The target is Tram-like protein, possibly a single domain of it.

Target sequence: MNNFNDYLQKHKLFLQIFDLSKLTRKKNLICHTTQNHLIFQYTGKTRFLLKDALNLKELSEKILSSEEKILILHTNAPLCSKAKNYLINEGFLIL

Starting nanobody, numbered sequentially along the chain: QVQLQESGGGLVQAGGSLRLSCAASGNRFDLQLMGWYRQAPGKEREFVAAINRKGVAIYADSVKGRFTISRDNAKNTVYLQMNSLKPEDTAVYYCASGLYDYWGQGTQVTVSS

All structures and binding outcomes here are computer predictions, not measurements.

Problem: In the nanobody's CDR1, Arg28 hydrogen-bonds to target Asn89. In CDR2, Asn52 touches target Ile70 and Gly91 and bonds to the latter's backbone. What do Arg28→Tyr and Asn52→Gly do together?

Solution: The mutant is expected to be a much weaker binder than the starting design, which remains the baseline. It cannot be placed reliably on the target. Losing two hydrogen-bonding side chains may be responsible, but their effects cannot be separated.

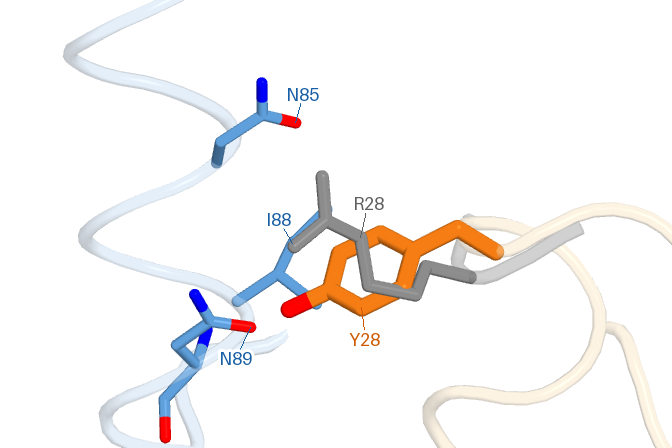
Arg28→Tyr, overlaid on the baseline pose near target Asn85, Ile88 and Asn89, with the old side chain gray, the new one orange and target residues blue. In every panel, a dashed line is a polar contact in that particular model; the description keeps to bonds found in a majority of the models.

Problem: Phe29 in CDR1 rests against Lys84 and Ile88 on a target helix, while Lys54 in CDR2 forms a salt bridge with target Glu90. How does Phe29→Asp with Lys54→Tyr fare?

Solution: The pair is predicted to diminish binding sharply, and no dependable pose emerges. One swap puts a charge by a hydrophobic patch and the other removes an ion pair; either could be costly.

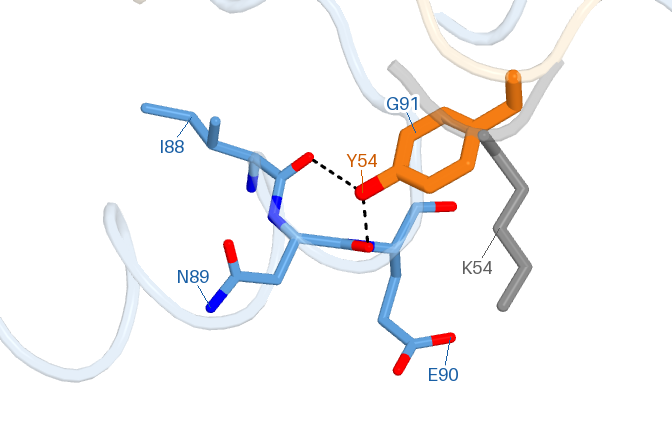
Lys54→Tyr beside target Ile88, Asn89, Glu90 and Gly91.

Problem: Ile58 in CDR2 lies against target Asn36 and Ile70. What follows from Ile58→His?

Solution: This swap is computed to be highly unfavorable, leaving the binding mode uncertain. A flat, polar ring probably substitutes poorly for an aliphatic side chain against target Ile70.

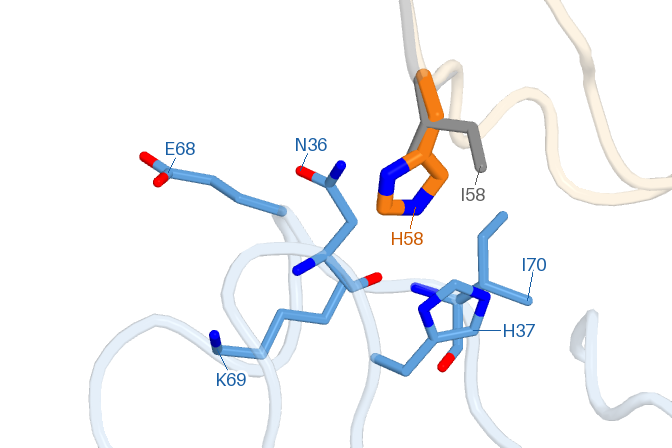
Ile58→His, overlaid on the baseline pose near target Asn36, His37 and Ile70.

Problem: Phe29 touches target Lys84 and Ile88, and Val56 in CDR2 touches target Glu68, Lys69 and Ile70. What happens with Phe29→Tyr and Val56→Ile?

Solution: The modelled interface improves greatly, and this mutant becomes the baseline. Tyr29 keeps the ring's contacts, reaches target Ile94, and hydrogen-bonds to that residue's backbone and to target Asn3. Ile56 meets target Lys69 and Ile70, and the binder's Arg28 now touches target Ile88. Both the added hydroxyl and the larger aliphatic group could contribute.

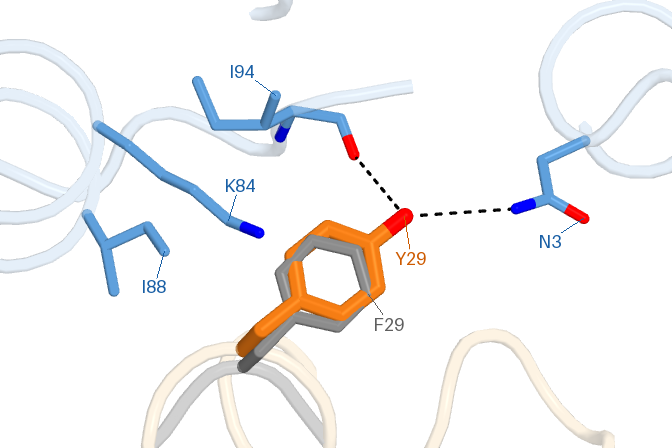
Phe29→Tyr among target Asn3, Lys84, Ile88 and Ile94.

Problem: Lys54 pairs with the negative charge of target Glu90. What is the effect of Lys54→Arg?

Solution: Predicted binding is essentially unchanged, so the baseline keeps lysine. Arg54 touches target Glu90 and Gly91 without the salt bridge, suggesting that this particular ion pair is dispensable.

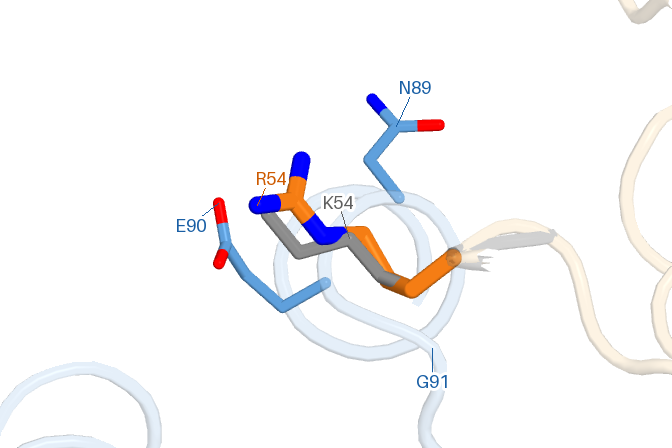
Lys54→Arg near target Asn89, Glu90 and Gly91.

Problem: Arg28 now touches target Ile88 as well as hydrogen-bonding to target Asn89. What does Arg28→Ile do?

Solution: It is expected to enhance affinity greatly and joins the baseline. Ile28 keeps the contact with target Ile88, which the binder's Gln32 now also reaches, while the binder's Arg53 takes over the hydrogen bond to target Asn89. A compact hydrophobic group probably suits this spot better than a long, charged one.

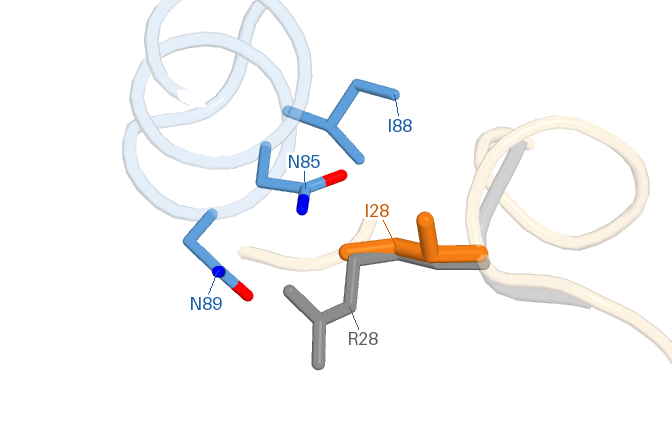
Arg28→Ile beside target Asn85, Ile88 and Asn89.

Problem: Ile28 sits against target Ile88. How does Ile28→Val, one carbon smaller, compare?

Solution: The mutant is expected to be a weaker binder. Val28 still reaches target Ile88, and hydrogen bonds even appear elsewhere, from the binder's Tyr29 to target Asn3 and from the Leu99 backbone to target Lys10. The contacts do not explain the drop, though valine may bury less surface.

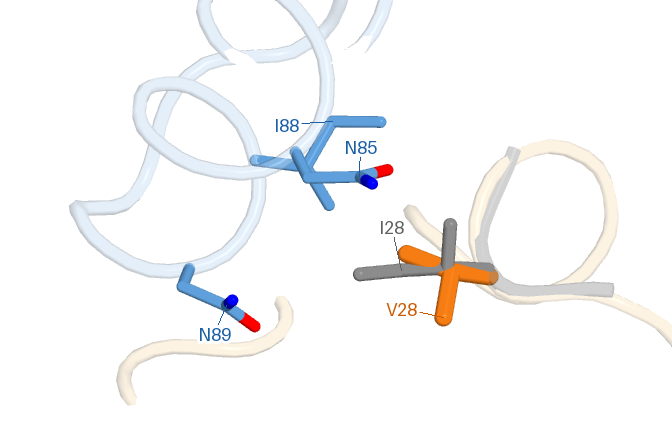
Ile28→Val beside target Asn85, Ile88 and Asn89.

Problem: Tyr29 touches target Lys84, Ile88 and Ile94 and bonds to the Ile94 backbone. Ile56 spans target Glu68, Lys69 and Ile70. What comes of Tyr29→Phe with Ile56→Tyr?

Solution: The modelled interface deteriorates severely. Phe29 keeps those neighbors but loses the hydrogen bond, and Tyr56 touches only target Glu68. The missing hydroxyl, a poor fit for the ring at 56, or both may be to blame.

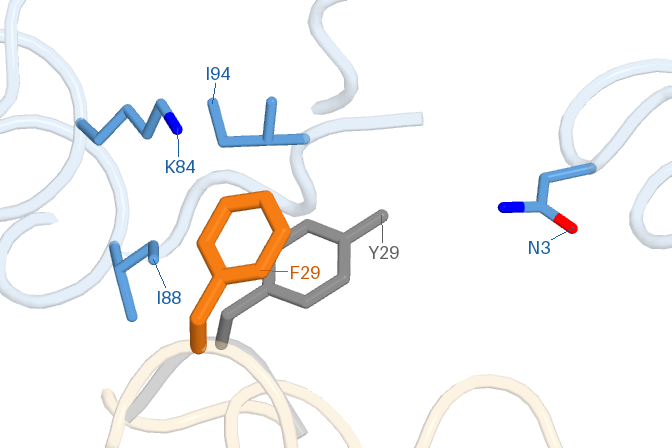
Tyr29→Phe among target Asn3, Lys84, Ile88 and Ile94.

Problem: Ile56 covers target Glu68, Lys69 and Ile70, where a loop meets a strand. What about its isomer, through Ile56→Leu?

Solution: The swap is expected to reduce affinity. Leu56 touches the same residues, while the binder's Asn52 gains target Ile70 and its Lys54 loses target Gly91. With size unchanged, the position of the branch may be what matters.

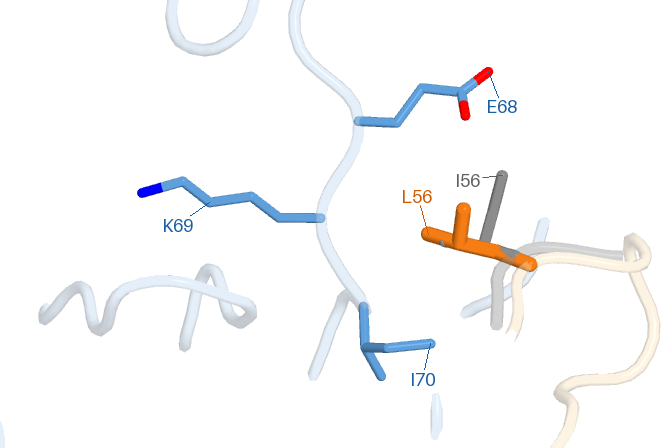
Ile56→Leu against target Glu68, Lys69 and Ile70.

Problem: Ile58 contacts target Asn36 and Ile70. How does Ile58→Thr perform?

Solution: Threonine is computed to be unfavorable, although it keeps both contacts. It is branched like isoleucine but smaller and more polar, so, as with histidine, target Ile70 probably loses a good hydrophobic partner.

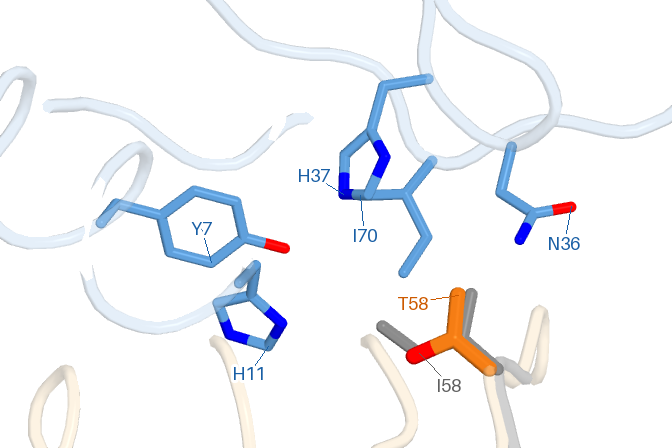
Ile58→Thr with target Asn36, His37 and Ile70 nearby.

Problem: Tyr100 in CDR3 leans against and hydrogen-bonds to His11 on the target's N-terminal helix. What results from Tyr100→Arg?

Solution: This mutant is expected to be a far weaker binder. Arg100 leaves target His11 and only grazes target Lys10, a like charge, while the binder's Leu99 loses target Asn3. A new salt bridge from the binder's Asp101 to target Lys10 apparently cannot make up for the aromatic contact.

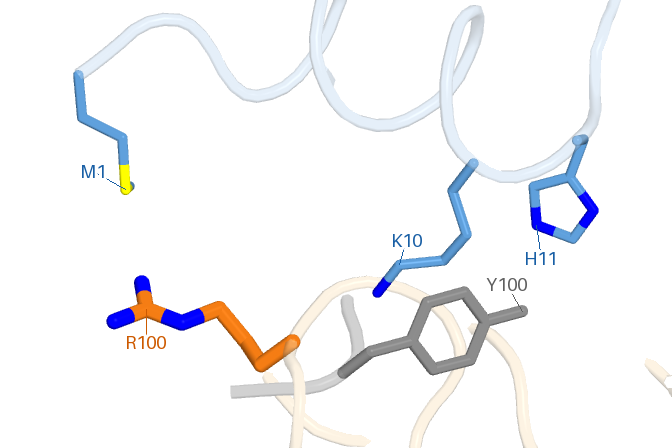
Tyr100→Arg near target Met1, Lys10 and His11.

Problem: Leu99 in CDR3 touches target Asn3 and Leu95. What does Leu99→Tyr bring?

Solution: It is predicted to diminish binding greatly. Tyr99 retains both contacts and adds a hydrogen bond to the backbone of target Ile94, though the binder's Lys54 loses target Gly91. These changes hardly account for the result; the bulky ring may disturb the wider fit.

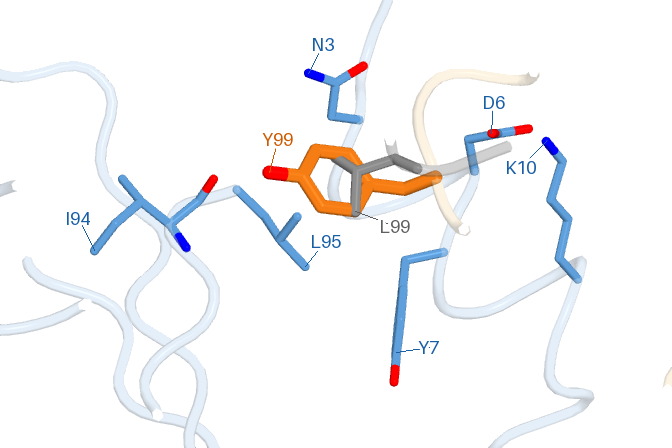
Leu99→Tyr among target Asn3, Tyr7, Ile94 and Leu95.

Problem: Arg53 in CDR2 lies along target Ile88 and Asn89 and hydrogen-bonds to the latter. What happens on reversing its charge with Arg53→Asp?

Solution: The modelled interface deteriorates badly. Asp53 merely brushes target Gly91. The binder's Ile28 and Gln32 lose target Ile88, and its Tyr29 no longer rests against target Ile94, although new bonds to the target backbone form elsewhere. A short acid probably cannot cover the helix end, where backbone carbonyls tend to disfavor negative charge.

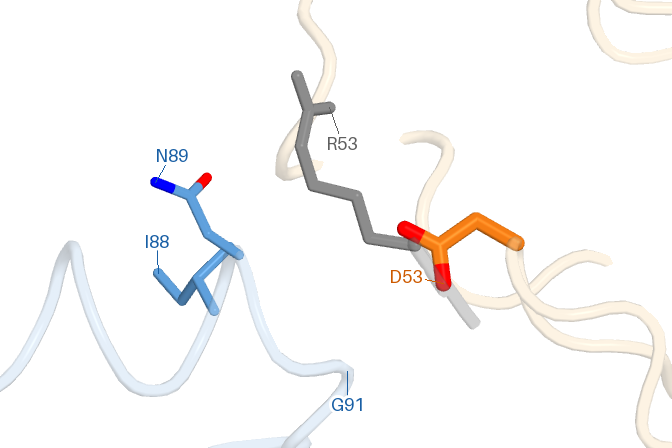
Arg53→Asp near target Ile88, Asn89 and Gly91.

Problem: Ile28 touches target Ile88, and Leu99 touches target Asn3 and Leu95. How do Ile28→Gln and Leu99→Pro act together?

Solution: The combination is expected to reduce affinity steeply. Gln28 trades target Ile88 for a hydrogen bond to target Asn85, Pro99 keeps only target Leu95, and the binder's Arg53 lets go of target Asn89. Lost hydrophobic contact or a constrained CDR3 could each play a part.

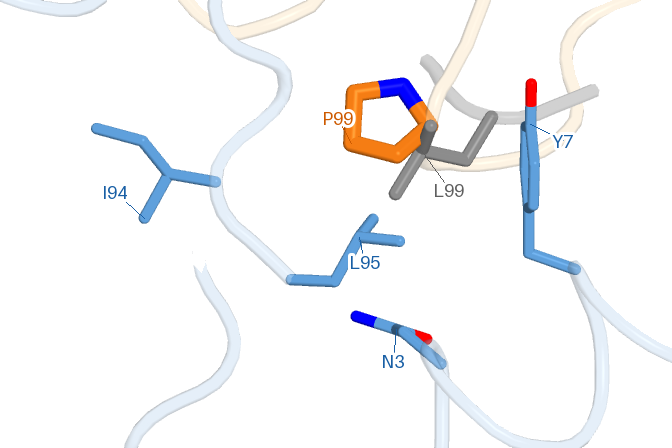
Leu99→Pro near target Asn3, Tyr7, Ile94 and Leu95.

Problem: Ile28 has target Ile88 as its partner. What does the larger ring of Ile28→Phe do?

Solution: The mutant is expected to be a weaker binder, even though Phe28 spreads across target Asn85, Ile88 and Asn89. The extra neighbors are polar and may offer a hydrophobic ring little.

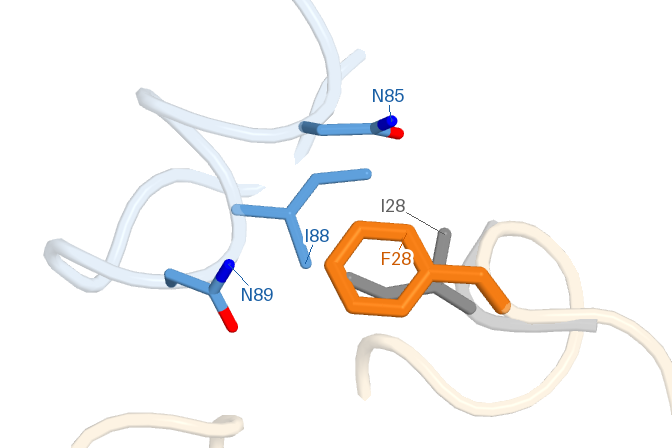
Ile28→Phe beside target Asn85, Ile88 and Asn89.

Problem: Ile28 meets the target helix at Ile88. How does Ile28→Pro fare?

Solution: Proline is computed to be strongly unfavorable. It scarcely reaches target Ile88, and the binder's Gln32, Arg53 and Lys54 each lose a contact. Its short reach and restricted backbone may shift CDR1 and loosen the neighboring loop.

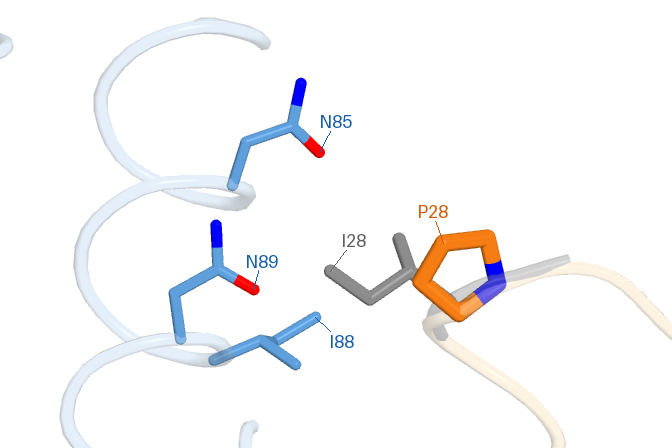
Ile28→Pro beside target Asn85, Ile88 and Asn89.

Problem: Arg53 touches target Ile88 and bonds to target Asn89. What follows from Arg53→Ser?

Solution: The swap is predicted to diminish binding, though less than aspartate does. Ser53 touches target Ile88 and bonds to its backbone, but misses target Asn89. A small neutral side chain seems to preserve only part of arginine's role.

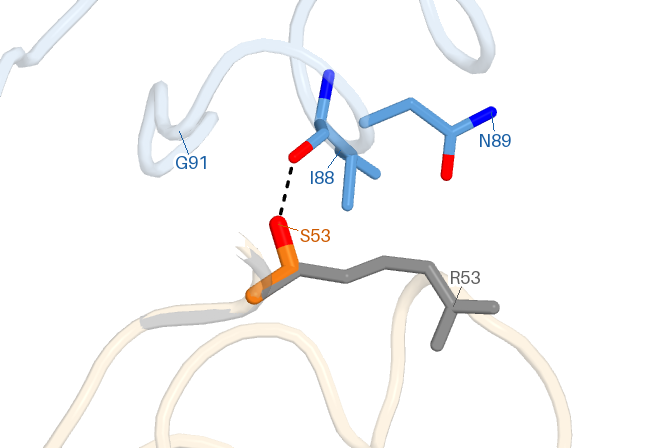
Arg53→Ser near target Ile88, Asn89 and Gly91.

Problem: Asn52 sits against target Gly91 and hydrogen-bonds to its backbone. What is the effect of Asn52→Trp?

Solution: The mutant is expected to be a much weaker binder, with no trustworthy placement on the target. Tryptophan is probably too large for this close approach to the backbone.

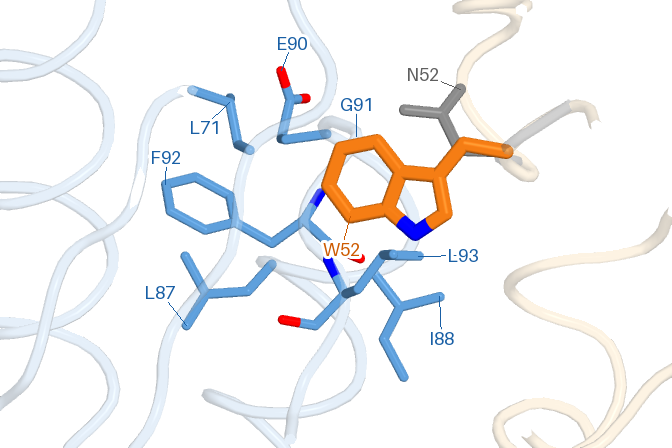
Asn52→Trp, overlaid on the baseline pose near target Ile88, Glu90, Gly91, Phe92 and Leu93.

Problem: Tyr29 touches target Lys84, Ile88 and Ile94, bonding to the Ile94 backbone, and Ile56 covers target Glu68 to Ile70. What do Tyr29→Phe and Ile56→Gly do together?

Solution: The modelled interface deteriorates greatly. Phe29 touches only target Ile94, without a hydrogen bond, and Gly56 makes only faint contact with target Ile70. Both swaps remove interactions, so neither can be singled out.

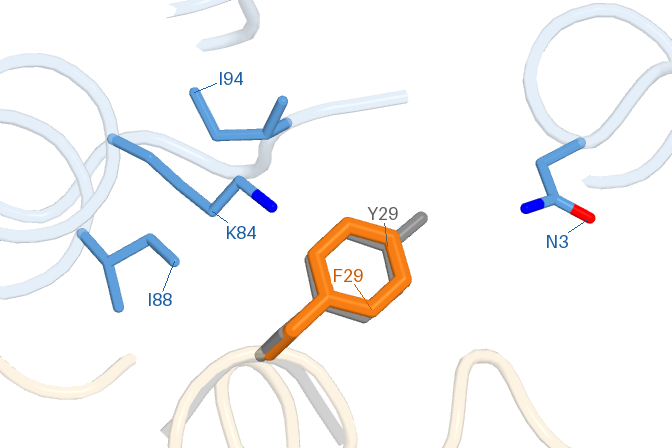
Tyr29→Phe among target Asn3, Lys84, Ile88 and Ile94.

The best design overall carries Arg28→Ile, Phe29→Tyr and Val56→Ile. It has a confidently modelled interface and is expected to be a much stronger binder than the starting nanobody.

Final sequence: QVQLQESGGGLVQAGGSLRLSCAASGNIYDLQLMGWYRQAPGKEREFVAAINRKGIAIYADSVKGRFTISRDNAKNTVYLQMNSLKPEDTAVYYCASGLYDYWGQGTQVTVSS

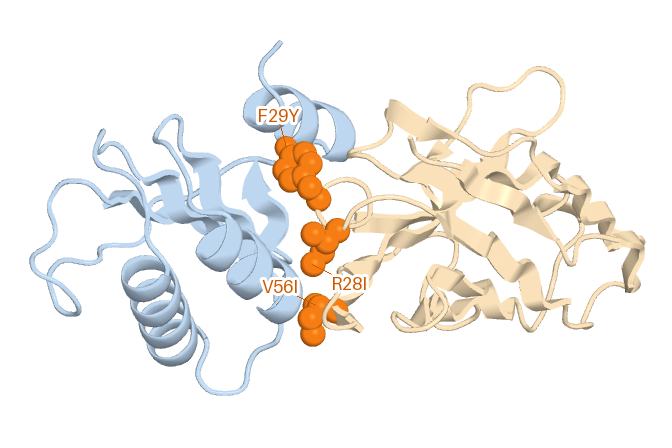
The final complex, with the target pale blue, the binder pale orange and the side chains that differ from the start as orange spheres.

The predictions favor a binder that surrounds target Ile88 and grips the nearby backbone. That means isoleucine at binder position 28, ahead of smaller, larger or charged choices, and a long arginine at 53 to reach target Asn89. Tyrosine at 29 and a compact asparagine at 52 bond to the backbones of target Ile94 and Gly91, although Tyr29 is only ever changed alongside position 56.

Around target Ile70, the predictions prefer isoleucine at both 56 and 58. In CDR3 they favor leucine at 99 against target Leu95 and tyrosine at 100 against target His11, while position 54 accepts lysine or arginine. The binder's Gln32, Leu33 and framework Phe47 also contact the target but are untested.

The modelled results argue against bulky rings at 52 and 99, polar residues at 58, proline at 28, an acid at 53 and arginine at 100. An extra hydrogen bond or a wider footprint does not by itself boost predicted binding; the side chain's shape appears to matter as much as its contacts.